Mutating a minibinder against a putative thymidylate synthase

Our target is a putative thymidylate synthase from Stappiaceae.

Target sequence: MLEISTPATLLDMAELGGGKTRVHWAILREMRDGGKTWAFRNEGELIGIAGLYPITGDAWEAWFNLKPEMGGHLDQMFRAIRLTLQSGDYPEIIVICTSRAGKIMARRMGFSFAETCDAGEIWKWVKSSEAVAATRQQPSQKRTRKSNSAAV

Starting binder: MLEELLKKLKKAEKSNKTNKVSSVFGRVEFSAFKEGGKIYLEAFILNSEDPEADRFTSEINKDFLEGLVKNYNKFIEQLIKVAIDTIEAFMN

Here is the predicted structure of the unmutated complex.
Amino acid sequence: MLEISTPATLLDMAELGGGKTRVHWAILREMRDGGKTWAFRNEGELIGIAGLYPITGDAWEAWFNLKPEMGGHLDQMFRAIRLTLQSGDYPEIIVICTSRAGKIMARRMGFSFAETCDAGEIWKWVKSSEAVAATRQQPSQKRTRKSNSAAV
Amino acid sequence: MLEELLKKLKKAEKSNKTNKVSSVFGRVEFSAFKEGGKIYLEAFILNSEDPEADRFTSEINKDFLEGLVKNYNKFIEQLIKVAIDTIEAFMN
Repeated sequence: MLEISTPATLLDMAELGGGKTRVHWAILREMRDGGKTWAFRNEGELIGIAGLYPITGDAWEAWFNLKPEMGGHLDQMFRAIRLTLQSGDYPEIIVICTSRAGKIMARRMGFSFAETCDAGEIWKWVKSSEAVAATRQQPSQKRTRKSNSAAV
Repeated sequence: MLEELLKKLKKAEKSNKTNKVSSVFGRVEFSAFKEGGKIYLEAFILNSEDPEADRFTSEINKDFLEGLVKNYNKFIEQLIKVAIDTIEAFMN
């Protein structure tokens, strides 16, 4: 079962942050300390980290670093992320997608393609409760989604 | 891009130029220095309760640059940018 904790610990960031250098560690600390972070575990094993970091305006940038073992838990992860983004105070979120897998995941989490940039494709999630609520306005399914017992 | 950047790194390591380079990501300040023919990038966490414990140094070498290019994203873009600017400043 996918277990979710927040914030990700400094050790979680160090283990899955992707960098091997001390200077990269300073960035990972800032991503944790200056933003919102989550860690994903299965049976006590860390299998992913993710977060949101504030950028200019009212926007946040999403980032992920997931191990291949997350592949068996993607549905649980997507539901938890969608609930977290909708329940939080994040009026606009972007993510930069550099791979086909990243774009598929972004779409599953409710992001839509916005534009291309030098780093890849910018995908956006906008908290529009009417548009999102209208898409998800199904009484039984909405209550089923709410039954997710993952913390935070 | 990596091969070209590695050529520039070799030139920068041989140069006796040590122009000042600094950059900021959130509360992290970057600066560069040369020591023993090697180029280092240093990160300092602003407003830290323990500034000496929150200072990190890395050599800008092949492994460093490969790691940045392989794992490119927006947050690492600042580190890539300051690394490139450092190499160019020290080679000229």

Every structure and outcome here is a computed prediction, not a laboratory measurement.

Mutant 1. We begin with two binder mutations, F to Y at position 30 and L to V at position 79. Both original residues touch target V23 and I27, and L79 also reaches target H24. The predicted effect on binding: a large impairment. No reliable pose emerges, so we have no contacts to explain it, and the starting binder remains the parent sequence.

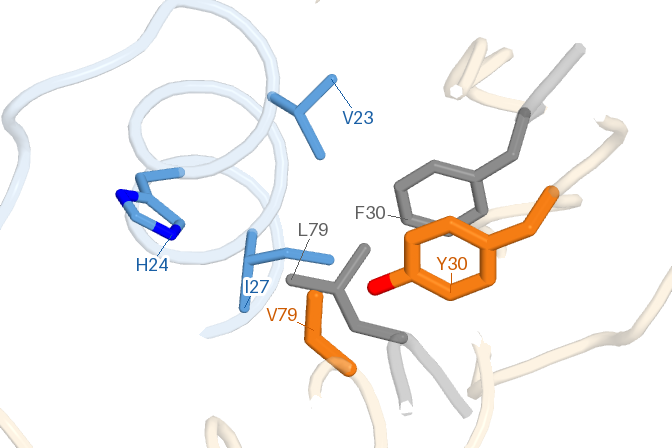
F to Y at position 30 and L to V at position 79 beside target V23, H24 and I27, with old side chains gray, new ones orange and target residues blue. Only one of the repeated predictions is pictured each time, with dashes for its possible hydrogen bonds; the text follows the consensus of the predictions, so the two can differ.

Mutant 2. Next come F to L at position 44, K to E at position 70 and E to S at position 77, none in steady contact with the target. This mutant is predicted to bind much more strongly, and becomes the parent sequence. S77 grazes target M31 and E61, while binder R27, F64 and N71 gain contacts with target Y53, H24 and G17, respectively. Removing a negative charge near E61 may help, but we cannot separate the three mutations.

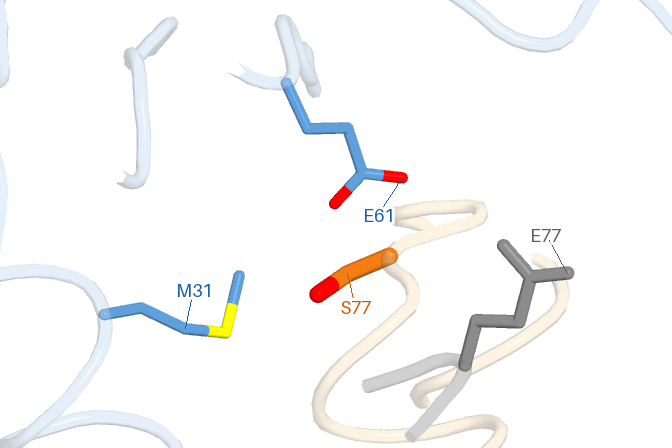
E to S at position 77 near target M31 and E61, with the old binder overlaid on the new pose.

Mutant 3. Take R to K at position 27 and F to L at position 56. Loop residue R27 forms a salt bridge with target E30, and F56 lies against target R22, V23 and A26. This mutant is expected to bind far less avidly than the parent sequence. Lysine keeps the charge but loses the bridge, and leucine loses V23, suggesting that reach and shape matter.

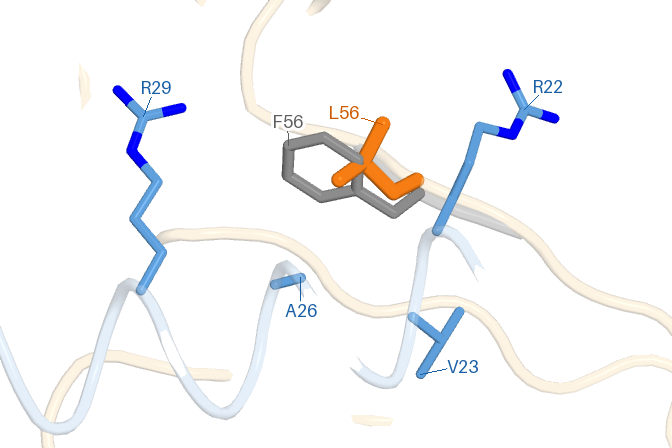
F to L at position 56, with target R22, V23, A26 and R29.

Mutant 4. Now we have F to Y at position 64, Q to E at position 78 and I to F at position 80. Binder F64 touches target T21, V23 and H24; Q78 meets target E61 and I96; I80 meets target M31. Predicted verdict: a large loss. Y64 retains only T21, although F80 adds target I27 and L28. The added hydroxyl may fit poorly, and E78, still beside E61, may suffer charge repulsion.

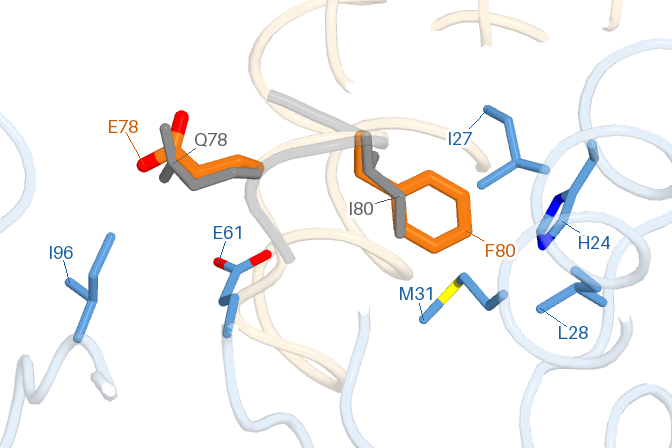
I to F at position 80 and Q to E at position 78, with target I27, L28, M31, E61 and I96.

Mutant 5. Consider F to H at position 25, N to H at position 71 and Q to L at position 78. F25 rests on target Y53 and I55, N71 hydrogen-bonds to target G17's backbone, and Q78 meets target E61 and I96. Predicted binding is judged about equivalent, so the parent sequence stays. H25 makes only light contact, while H71 shifts to target H24 and L28, perhaps compensating. L78 keeps the bond to E61, which uses the binder's backbone.

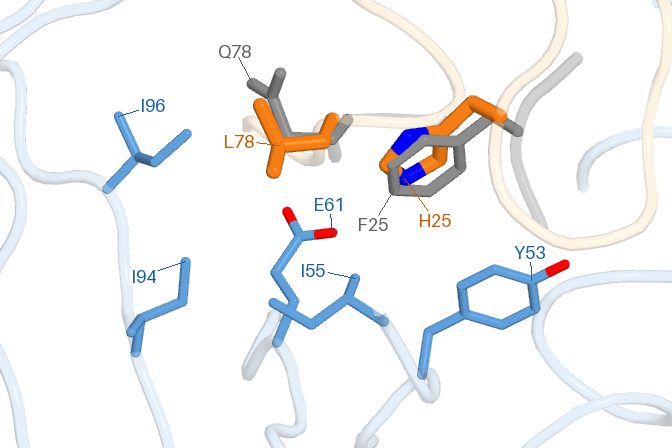
Q to L at position 78 and F to H at position 25, with target Y53, I55, E61 and I96.

Mutant 6. Here are A to I at position 43, N to R at position 73 and F to P at position 75. A43 grazes target V23, N73 has no steady partner, and F75 nestles among target residues including L28, M31 and W63. As modelled, the mutant binds about equally, and is not kept. P75 makes a backbone hydrogen bond with target F64, and I43 covers target V23, A26 and I27. These gains may offset the lost ring.

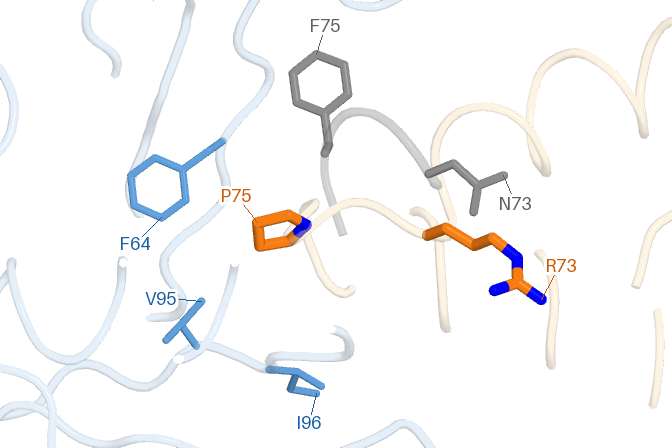
F to P at position 75 and N to R at position 73 near target F64, V95 and I96, with the old binder overlaid on the new pose.

Mutant 7. Now try F to I at both positions 25 and 64. The first ring touches target Y53 and I55, the second target T21, V23 and H24. The computed effect on binding: a severe impairment. I25 only brushes its partners, and I64 holds just T21. A shorter, branched side chain seems unable to cover the same surface.

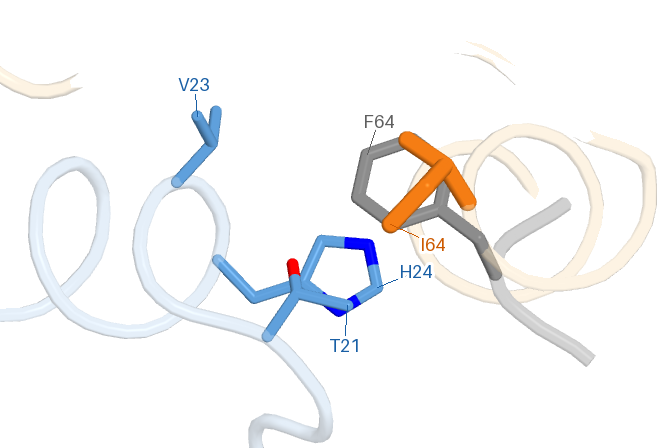
F to I at position 64, with target T21, V23 and H24.

Mutant 8. This one combines R to N at position 27, T to I at position 57 and Q to I at position 78. R27 bonds to target E30 and Y53, T57 skims target R22 and V23, and Q78 meets target E61 and I96. The mutant is predicted to bind much less strongly. The binder adopts a different pose, with N27 grazing target A26 and I78 grazing target I27. Losing the salt bridge may contribute to the shift.

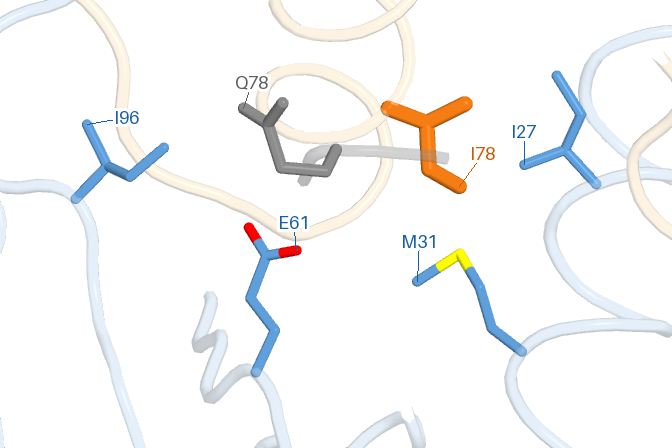
Q to I at position 78, with target I27, M31, E61 and I96.

Mutant 9. We turn to F to L at position 25, K to Y at position 74 and I to K at position 76. F25 touches target Y53 and I55, K74 brushes target L16, F64 and N65, and I76 rests on target I96. This mutant is predicted to bind less avidly than the parent sequence. Y74 settles against target L16 and G17, but L25 loses Y53 and K76 loses I96. Those hydrophobic losses may outweigh the gain.

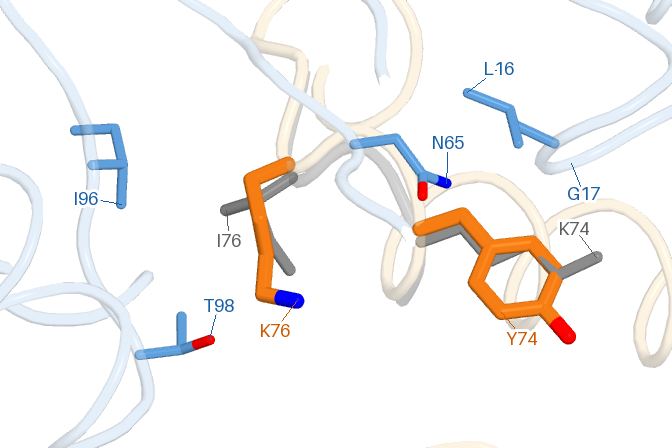
K to Y at position 74 and I to K at position 76, with target L16, G17, N65, I96 and T98.

Mutant 10. Take F to Y at position 25, R to M at position 27 and G to P at position 67. F25 contacts target Y53 and I55, R27 pairs with target E30, and G67 skims target H24. Predicted verdict: a heavy loss. There is no dependable pose to inspect. Chemistry offers two suspects: methionine cannot form a salt bridge, and proline may disrupt the binder's second helix.

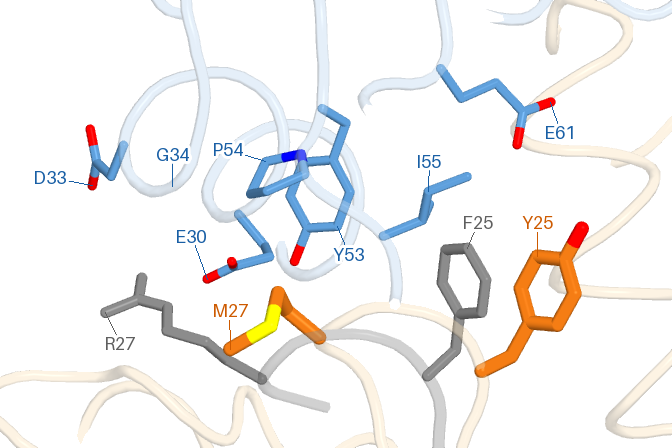
R to M at position 27 and F to Y at position 25, with target E30, Y53, I55 and E61.

Mutant 11. F to Y at position 25 returns, now with K to H at position 74. F25 lies on target Y53 and I55, and K74 lightly touches target L16, F64 and N65. Against the parent sequence, predicted binding is judged worse. Y25 keeps its partners and adds a hydrogen bond to target E61, while H74 loses L16. Binder L68 also loses its bond to target H24, so the cost may lie partly elsewhere.

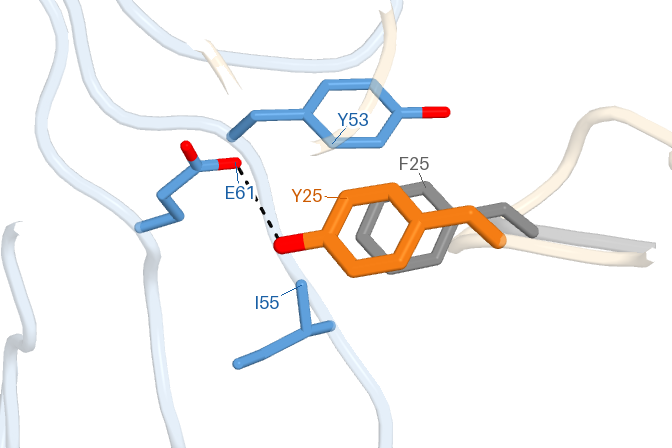
F to Y at position 25, with target Y53, I55 and E61.

Mutant 12. Next are I to G at position 76 and A to K at position 89. Loop residue I76 rests on target I96, while A89, in the third helix, has no steady partner. As modelled, the mutant binds far better, and becomes the parent sequence. G76 only grazes target E61 and W63, and K89 makes no lasting contact. However, binder F75 gains target L16 and a backbone hydrogen bond with target F64, and binder N71 switches its bond from target G17 to G18. Glycine may let the loop settle, though neither mutation is tested alone.

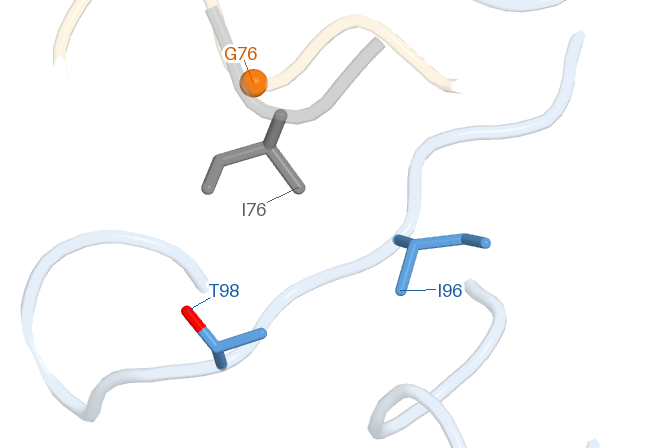
I to G at position 76, with target I96 and T98.

Mutant 13. Consider S to W at position 58 and L to E at position 68. S58 hydrogen-bonds to target T21 and the backbone of R22 and V23, while L68 holds target H24. The predicted effect on binding: a major impairment. W58 lies against target V23 and A26 without those bonds, E68 makes only glancing contact, and binder D54 loses its salt bridge to target R29. Tryptophan is plausibly too bulky for serine's niche.

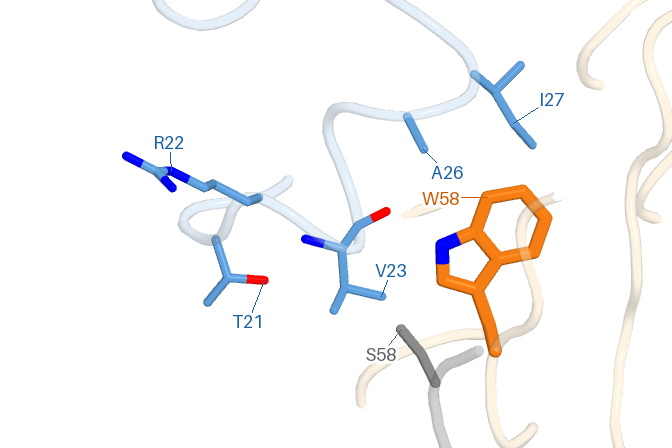
S to W at position 58, with target T21, R22, V23 and A26.

Mutant 14. Here we have S to T at position 23, which has no steady target contact, and N to M at position 71, which touches target G17 and G18. This mutant is predicted to bind about as strongly, and the parent sequence stays. M71 moves to target H24, I27 and L28, apparently trading a hydrogen bond for comparable nonpolar contact.

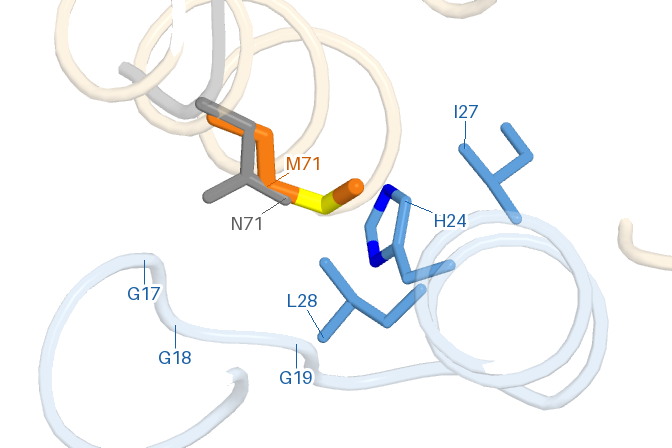
N to M at position 71, with target G17, G18, H24, I27 and L28.

Mutant 15. Now come F to M at position 30 and K to S at position 74. F30 touches target I27, and K74 skims target L16, G17, F64 and N65. This mutant is expected to bind far less avidly than the parent sequence. M30 keeps I27, and S74 loses L16 and G17. The damage may be indirect, since binder S58 and F64 lose their bonds to target T21 and H24.

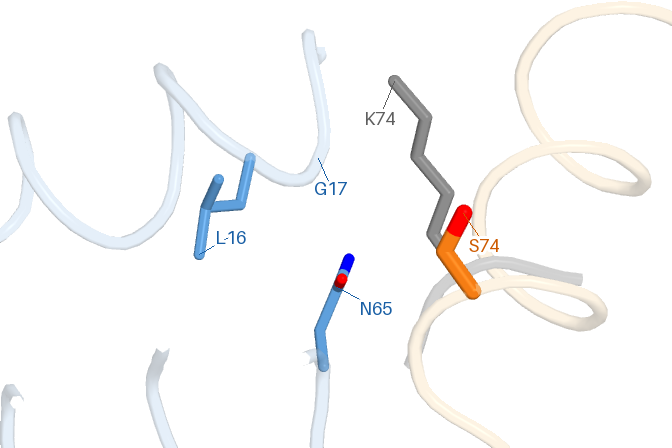
K to S at position 74, with target L16, G17 and N65.

Mutant 16. Take L to P at position 41, A to F at position 53 and I to R at position 80. L41 grazes target V23, A53 grazes target R29, and I80 rests on target M31. Predicted verdict: a large loss. P41 and F53 keep their neighbors, but R80 loses M31, and binder D54's salt bridge disappears. Arginine may be unsuited to this nonpolar spot, and proline may distort the third strand.

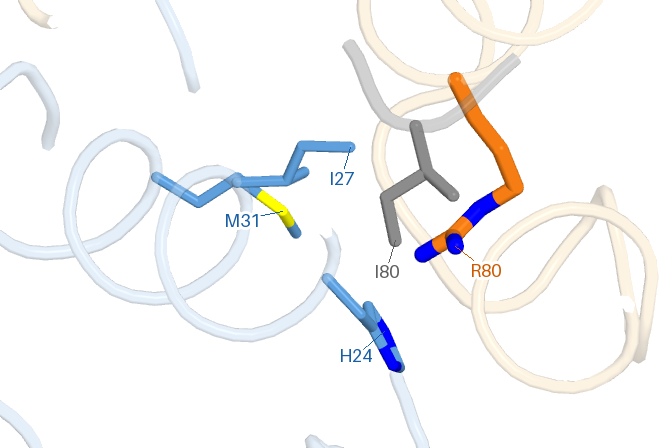
I to R at position 80, with target H24, I27 and M31.

Mutant 17. We pair R to G at position 27 with F to L at position 64. R27 bonds to target E30 and Y53, and binder F64 covers target T21, V23 and H24. Against the parent sequence, predicted binding is judged much worse. G27 keeps the backbone bond to Y53 but loses E30, and L64 retains only T21. Either loss could explain the result.

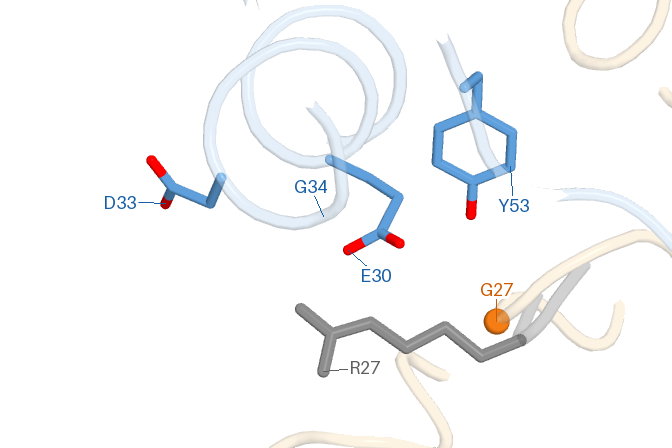
R to G at position 27, with target E30, D33, G34 and Y53.

The best design is mutant 12, which also carries the mutations of mutant 2. It has a confidently modelled interface and is predicted to bind far better than the start.

Final binder: MLEELLKKLKKAEKSNKTNKVSSVFGRVEFSAFKEGGKIYLEALILNSEDPEADRFTSEINKDFLEGLVENYNKFGSQLIKVAIDTIEKFMN

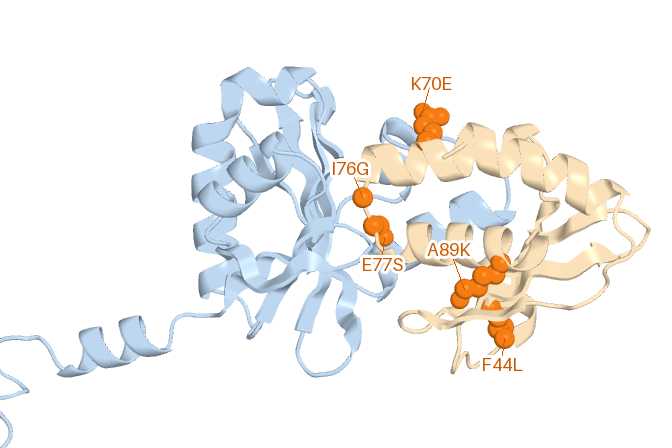
The final complex, with the target pale blue, the binder pale orange and side chains that differ from the start as orange spheres.

So what does this target want? Because mutations come in groups, we are inferring. Along the target helix and the loop before it, the predictions favor a small hydrogen-bonding serine at binder position 58, phenylalanines at 30, 56 and 64, and aliphatic side chains at 68, 79 and 80. They favor binder R27 and D54 opposite target E30 and R29. Near target E61 and W63, they favor small, uncharged residues at binder positions 76 and 77, with K74 retained. Binder F25 and F75 supply hydrophobic contact, though each is replaced once without net cost, and position 71 accepts histidine or methionine.

The predictions argue against bulk at binder position 58, charge at 68 or 80, and proline at 41 or 67. Most consistently, they favor keeping binder R27 and F64: every mutant replacing either is predicted to bind far worse.